Researcher: The target is a flavin reductase from Micromonosporaceae: MSMTGGEAEHAPAQPSWKCESCGLPWPCPPARDRLTRENGRVELAVLMWDYIEEAARDMPQSPASELFDRFLRWTD

The starting design is a 92-residue minibinder: SQVEENIELLKFELMVFDLLENDIGADLKPKDRREVQRDVRRLKRQVERELRKVLRTGGGTPEELRETARFIQEMKAEILRIKARIDALLAQ

A model of the two together, with the target as the first chain:
């Protein structure tokens, strides 16, 4: 990806799920802004669903409610 | 717990079906919109029934967990199929 600035790349590190650019829990605010711009609402919801499945595998200690709050609820 | 995860996924599926019916499908021609709405409403009723079953029974035996997980994946496939159908219809 040739986009400038960390906002465009704010990608998750696995298995920690911290943002590779800013270190915040992913999706960090810049990632949320990008994801919202790039996706329609159904596509975003399905994408976050796929990420929850990956995150649950990487972080089995995280409660389901926390993963859903982190990955999905912000998309409303 | 896995039961809690299943409950949240079922609720999430209801939200996504609502988006398909009310937002994404809104620009379809009347006949196509009605057909999509009918299919979405049928699938929503299935999800509601599964959610009620899990809430009533606890949903936590190994068999119940496998059955609900299979159902959840089937509904995810249905969501994607309906989205693709809507996209194809709008592109015509």
């Amino acid at each position: 990806m040739s986009m400038t600035g960390g906002e465009a790349e704010h990608a998750p590190a696995q298995p920690s799920w911290k943002c590779e650019s800013c270190g915040l829990p992913w999706p960090c605010p810049p990632a949320r802004d990008r994801l919202t711009r790039e996706n329609g609402r159904v596509e975003l919801a399905v994408l976050m669903w796929d990420y929850i499945e990956e995150a649950a595998r990487d972080m089995p200690q995280s409660p389901a409610s926390e993963l859903f709050d982190r990955f999905l609820r912000w998309t409303d | 717990s896995q039961v809690e995860e299943n409950i949240e996924l079922l609720k999430f599926e209801l939200m996504v079906f609502d988006l398909l019916e009310n937002d994404i499908g809104a620009d379809l021609k009347p006949k196509d919109r009605r057909e999509v709405q009918r299919d979405v409403r049928r699938l929503k009723r299935q999800v509601e029934r599964e959610l009620r079953k899990v809430l009533r029974t606890g949903g936590g035996t190994p068999e119940e967990l496998r059955e609900t997980a299979r159902f959840i994946q089937e509904m995810k496939a249905e969501i994607l199929r309906i989205k693709a159908r809507i996209d194809a219809l709008l592109a015509q």

Where do they meet?

Modeller: On a helical surface of the target. Binder helix 1 covers the target's Trp49 and Phe68 and reaches Arg41 and Val42, while helix 3 forms salt bridges with the target's Glu43 and Asp50. The structures are computed, so every effect on binding is a prediction, not a measurement.

Researcher: Take the best design so far as the parent for each mutant. What does I79V do?

Modeller: It is predicted to be neutral, so the parent stays. In helix 3, isoleucine only grazes the target's Val46 and Trp49; valine rests against Trp49 with no evident benefit.

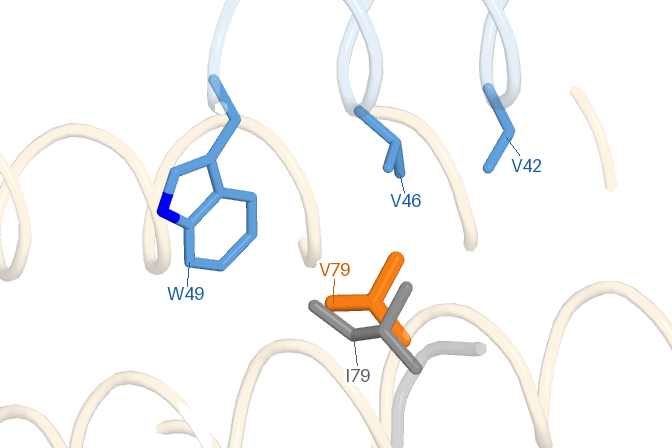
I79V near target Val42, Val46 and Trp49, with the old side chain gray, the new one orange and target residues blue. The close-ups each come from a single predicted structure, whose polar contacts are dashed; the description keeps to bonds found in a majority of the models.

Researcher: And E13I, in helix 1?

Modeller: Predicted binding is improved, and this mutant becomes the parent. Both side chains lie against the target's Trp49, but a hydrocarbon probably suits that ring better than a carboxylate. The gain comes although binder Gln73 loses its hydrogen bond to target Glu53.

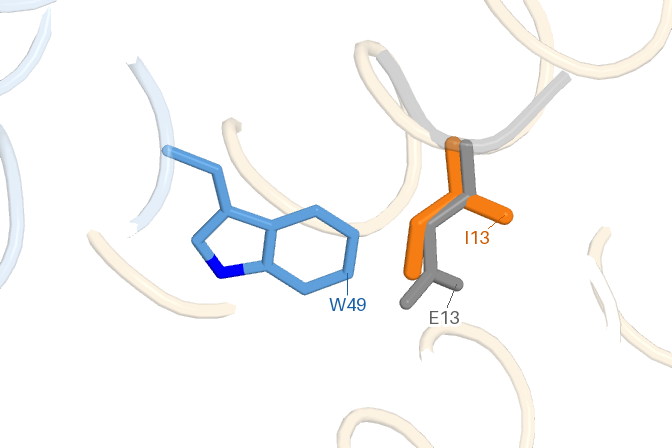
E13I beside target Trp49.

Researcher: What about F12I, next door?

Modeller: It is expected to hurt and is not kept. Phenylalanine sits among the target's Ala45, Trp49, Phe68 and Leu72. Isoleucine may be too small for that hollow, though the mutant has no reliable placement to confirm this.

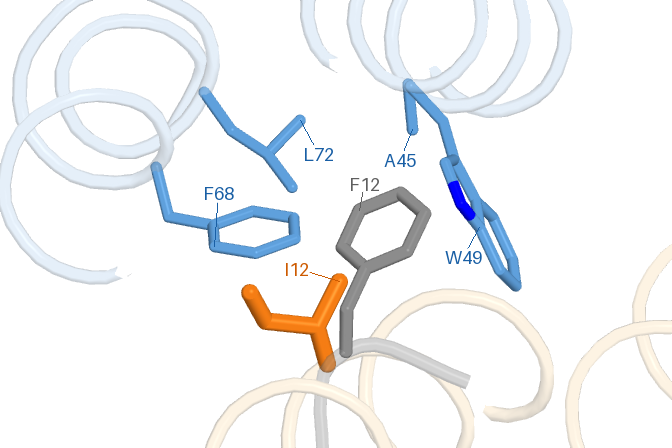
F12I among target Ala45, Trp49, Phe68 and Leu72.

Researcher: How does L9S fare?

Modeller: It is predicted to be tolerated, without displacing the parent. This helix 1 leucine touches the target's Trp49 and Phe68. Serine gives up Phe68 but hydrogen-bonds to Trp49, and binder Glu8 picks up target Ala64, which may compensate.

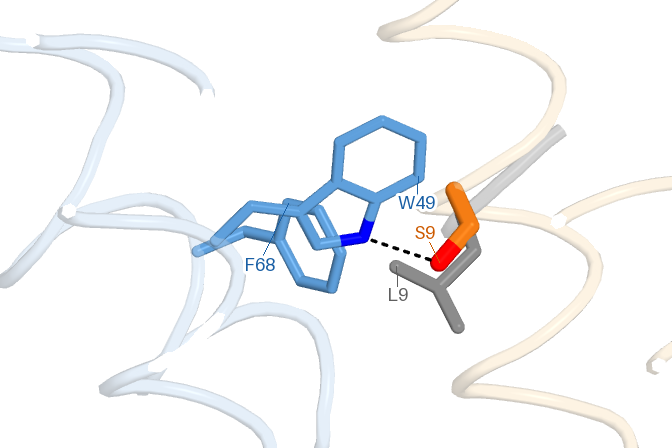
L9S with target Trp49 and Phe68.

Researcher: Suppose E8F and I13W come together?

Modeller: The pair is predicted to be severely damaging and is dropped. In the parent, Glu8 meets target Phe68 and Ile13 meets target Trp49. Two bulky rings might crowd that face, but the mutant's binding mode is uncertain and neither mutation can be blamed separately.

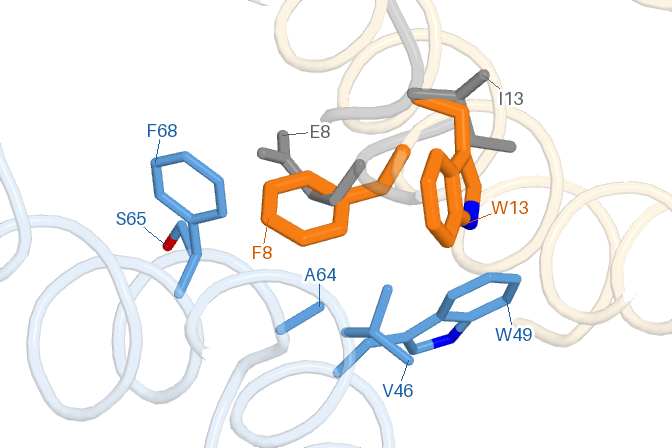
E8F and I13W with target Val46, Trp49, Ala64, Ser65 and Phe68.

Researcher: What happens with L19I?

Modeller: Predicted binding is unchanged, as is the parent. Farther along helix 1, leucine touches the target's Arg41 and Val42, whereas isoleucine reaches only Arg41. That particular Val42 contact seems dispensable.

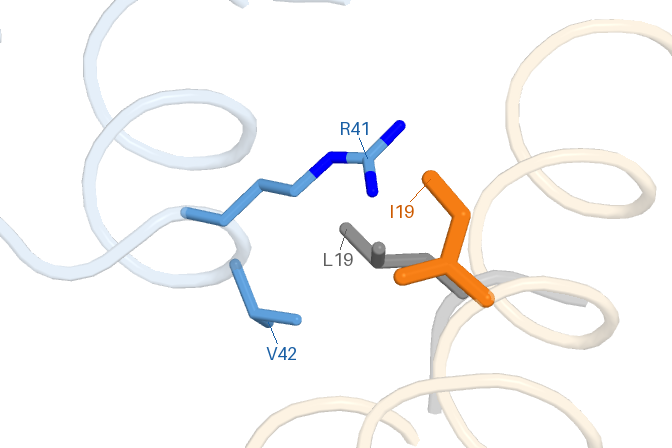
L19I beside target Arg41 and Val42.

Researcher: And E8L with K83L?

Modeller: The modelled interaction gets weaker, so the pair is set aside. Leu8 keeps target Phe68 and adds Ser65. In helix 3, Leu83 lies against target Val42 and Glu43 but cannot form lysine's salt bridge to Glu43. This mutant alone cannot separate the two effects.

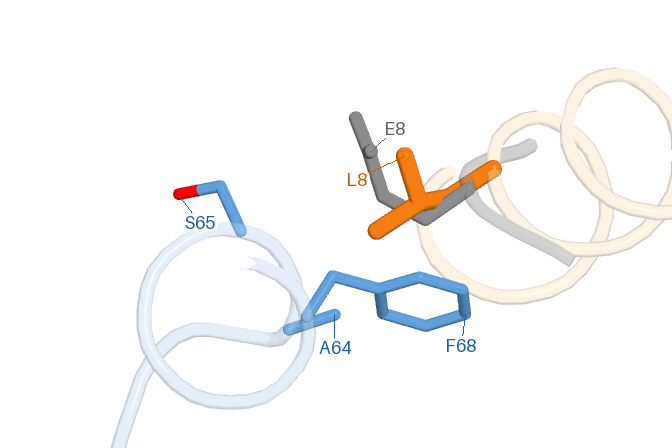
E8L with target Ala64, Ser65 and Phe68.

Researcher: What does E8L do by itself?

Modeller: It is predicted to be neutral, and the parent stands. Leucine adds the target's Ala64 and Ser65 to glutamate's Phe68 contact, to little effect. That points to K83L as the pair's liability, probably through the lost salt bridge.

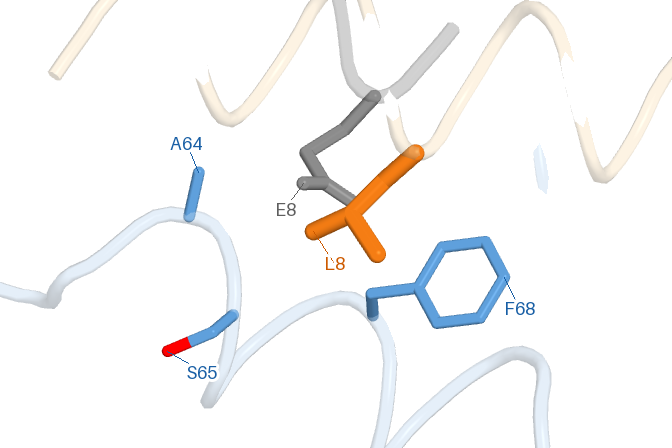
E8L near target Ala64, Ser65 and Phe68.

Researcher: How about K76N, in helix 3?

Modeller: Predicted binding is sharply reduced, so lysine stays. It lies along the target's Trp49 and pairs with Asp50. Short, uncharged asparagine presumably replaces neither role, although this mutant cannot be positioned with confidence.

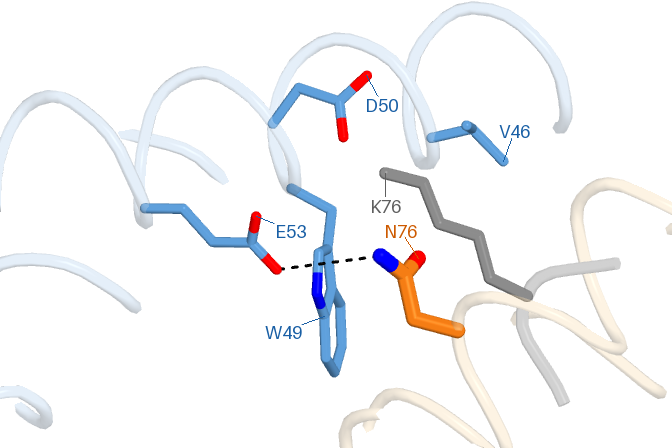
K76N with target Val46, Trp49, Asp50 and Glu53.

Researcher: And E8Y?

Modeller: The modelled interaction is about the same, and the mutation is not adopted. Tyrosine extends beyond target Phe68 to Ala64 and Ser65, and binder Gln73 regains its hydrogen bond to target Glu53. Extra contacts need not bring an advantage.

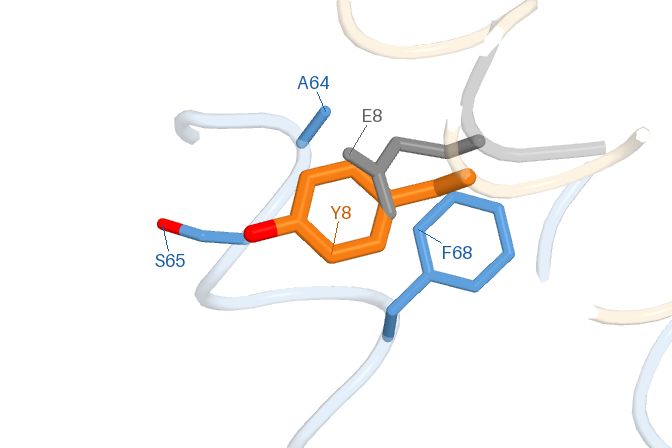
E8Y against target Ala64, Ser65 and Phe68.

Researcher: What of E5Y, near the start of helix 1?

Modeller: It is predicted to be highly beneficial and joins the parent. Glutamate touches the target's Ala64, while tyrosine reaches Ile52, Ala56 and Phe68, plausibly burying a hydrophobic patch under its ring. The hydrogen bond from binder Gln73 to target Glu53 also returns.

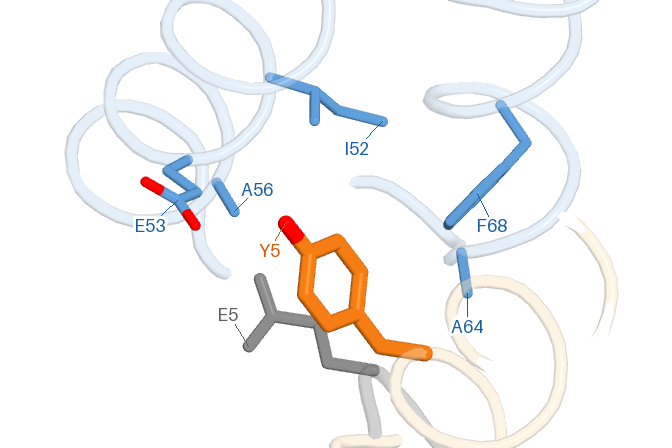
E5Y among target Ile52, Glu53, Ala56, Ala64 and Phe68.

Researcher: What does I72Q do in helix 3?

Modeller: It is expected to help and is carried forward. Isoleucine rests on the target's Trp49, which glutamine hardly reaches, so local contacts do not explain the gain. It may be indirect: binder Glu8 gains a salt bridge to target Arg73, and binder Lys76 now touches target Val46.

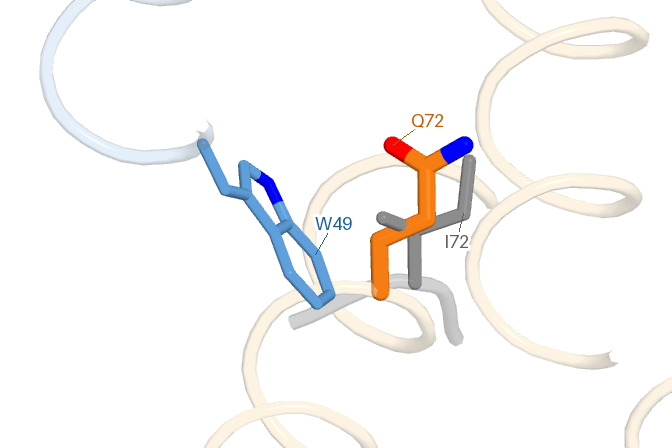
I72Q beside target Trp49.

Researcher: And Y5I?

Modeller: That is predicted to be deleterious, so tyrosine remains. Isoleucine touches only the target's Ala64, abandoning Ile52 and Phe68, and binder Leu19 loses target Val42. Hydrophobicity alone seems insufficient without a ring's reach.

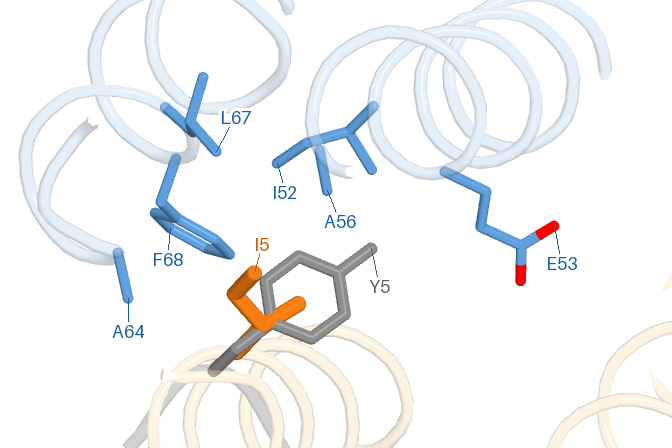
Y5I with target Ile52, Glu53, Ala56, Ala64, Leu67 and Phe68.

Researcher: How does E8V compare?

Modeller: Predicted binding is unchanged, and the parent is retained. Valine keeps target Phe68 but loses the Arg73 salt bridge, suggesting that bridge matters little. Phe68 also exchanges its contacts with binder Tyr5 and Leu9 for contact with Phe12.

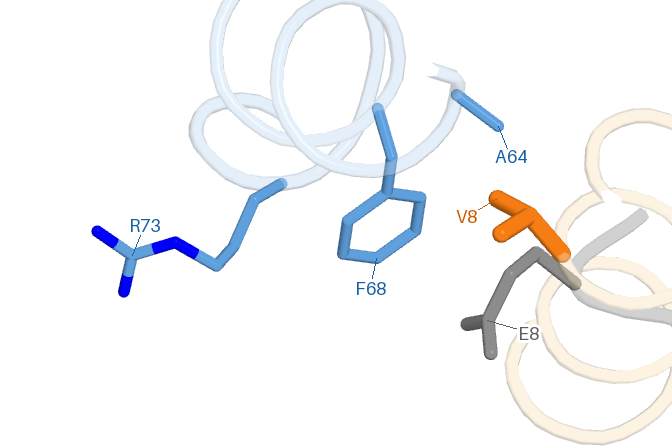
E8V near target Ala64, Phe68 and Arg73.

Researcher: What about Y5F together with E8L?

Modeller: The modelled interaction gets stronger, and both enter the parent. Phe5 keeps tyrosine's target partners, Ile52 and Phe68, and adds Ala56 and Ala64. Leu8 gives up the Arg73 bridge and covers target Ala64, Ser65 and Phe68, while binder Glu4 also meets Ala64. Together they may form a more continuous nonpolar surface. E8L is neutral in an earlier parent, but Y5F never appears alone, so the credit belongs to the pair.

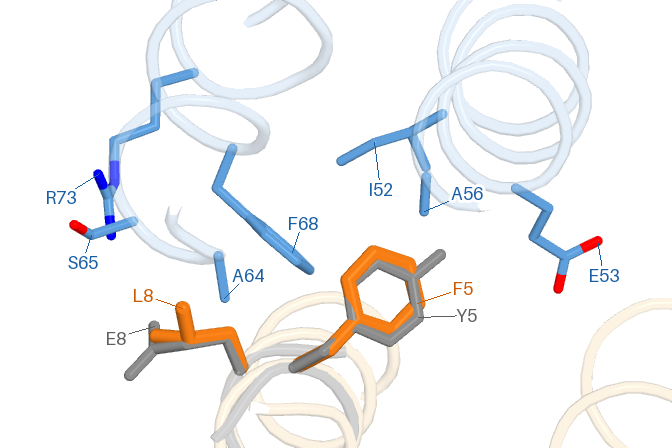
Y5F and E8L with target Ile52, Glu53, Ala56, Ala64, Ser65, Phe68 and Arg73.

Researcher: And L9M with K83R?

Modeller: Together they are expected to hurt, and neither is kept. Met9 adds target Leu72 to leucine's Trp49 and Phe68 contacts. Arg83 retains target Val42 and the Glu43 salt bridge but no longer packs against Glu43. Binder Phe12 gains target Phe68, yet Phe5 loses Ala56 and Phe68, and Leu8 loses Ala64. That loosening may be the cost, though either mutation could be responsible.

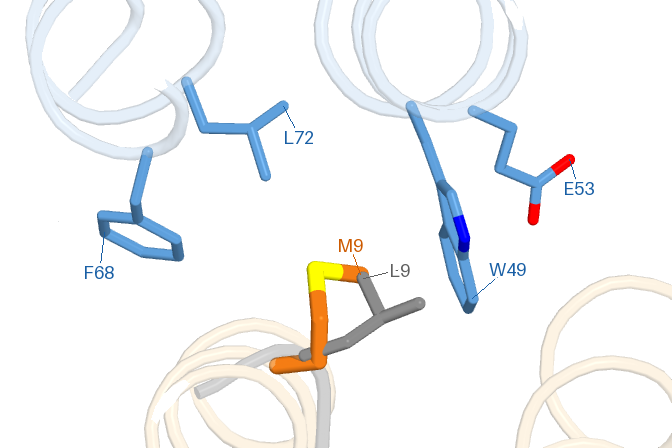
L9M among target Trp49, Glu53, Phe68 and Leu72.

Researcher: What does K76I do?

Modeller: It is predicted to be strongly deleterious, leaving the parent in place. Isoleucine still touches the target's Val46 and Trp49 but loses lysine's salt bridges to Asp50 and Glu53. Elsewhere, target Phe68 switches from binder Phe5 to Phe12, and binder Gln72 settles against Trp49. With asparagine also faring badly, the missing positive charge is the likeliest cause.

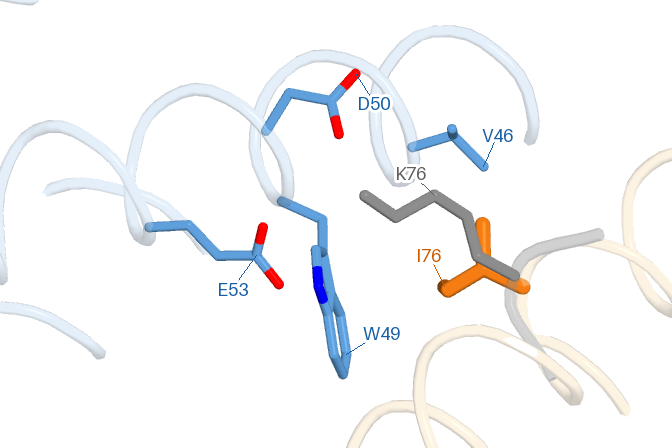
K76I with target Val46, Trp49, Asp50 and Glu53.

Researcher: Which design is best overall?

Modeller: The one carrying E5F, E8L, E13I and I72Q relative to the start. Its predicted binding is greatly improved, and its interface is modelled with confidence: SQVEFNILLLKFILMVFDLLENDIGADLKPKDRREVQRDVRRLKRQVERELRKVLRTGGGTPEELRETARFQQEMKAEILRIKARIDALLAQ

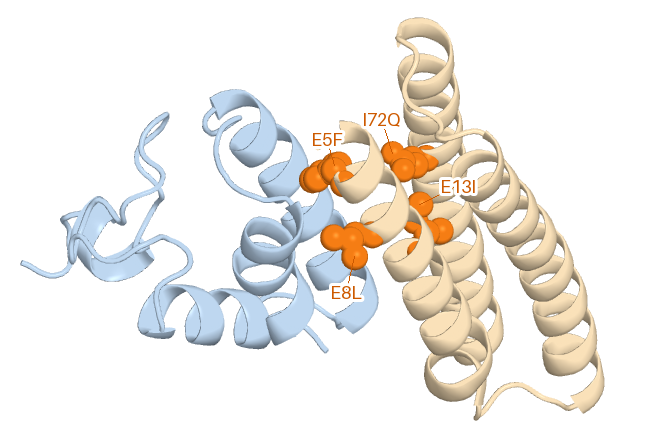
The final complex, with the target pale blue, the binder pale orange and side chains that differ from the start as orange spheres.

Researcher: So what does this target want from a binder?

Modeller: The predictions favor a nonpolar face on helix 1: an aromatic ring at position 5 over the target's Ile52 and Phe68, phenylalanine at 12 among its Ala45, Trp49 and Leu72, and isoleucine rather than glutamate at 13 against Trp49. On helix 3, they favor lysine at 76 for the target's Asp50 and Glu53, lysine at 83 for its Glu43, and glutamine over isoleucine at 72.

Binder position 8 accepts varied side chains, and serine at 9, isoleucine at 19 and valine at 79 appear tolerated. The predictions argue against replacing the rings at 5 or 12 with isoleucine, against the pairs E8F with I13W and L9M with K83R, and against removing the positive charge at 83 or, especially, 76.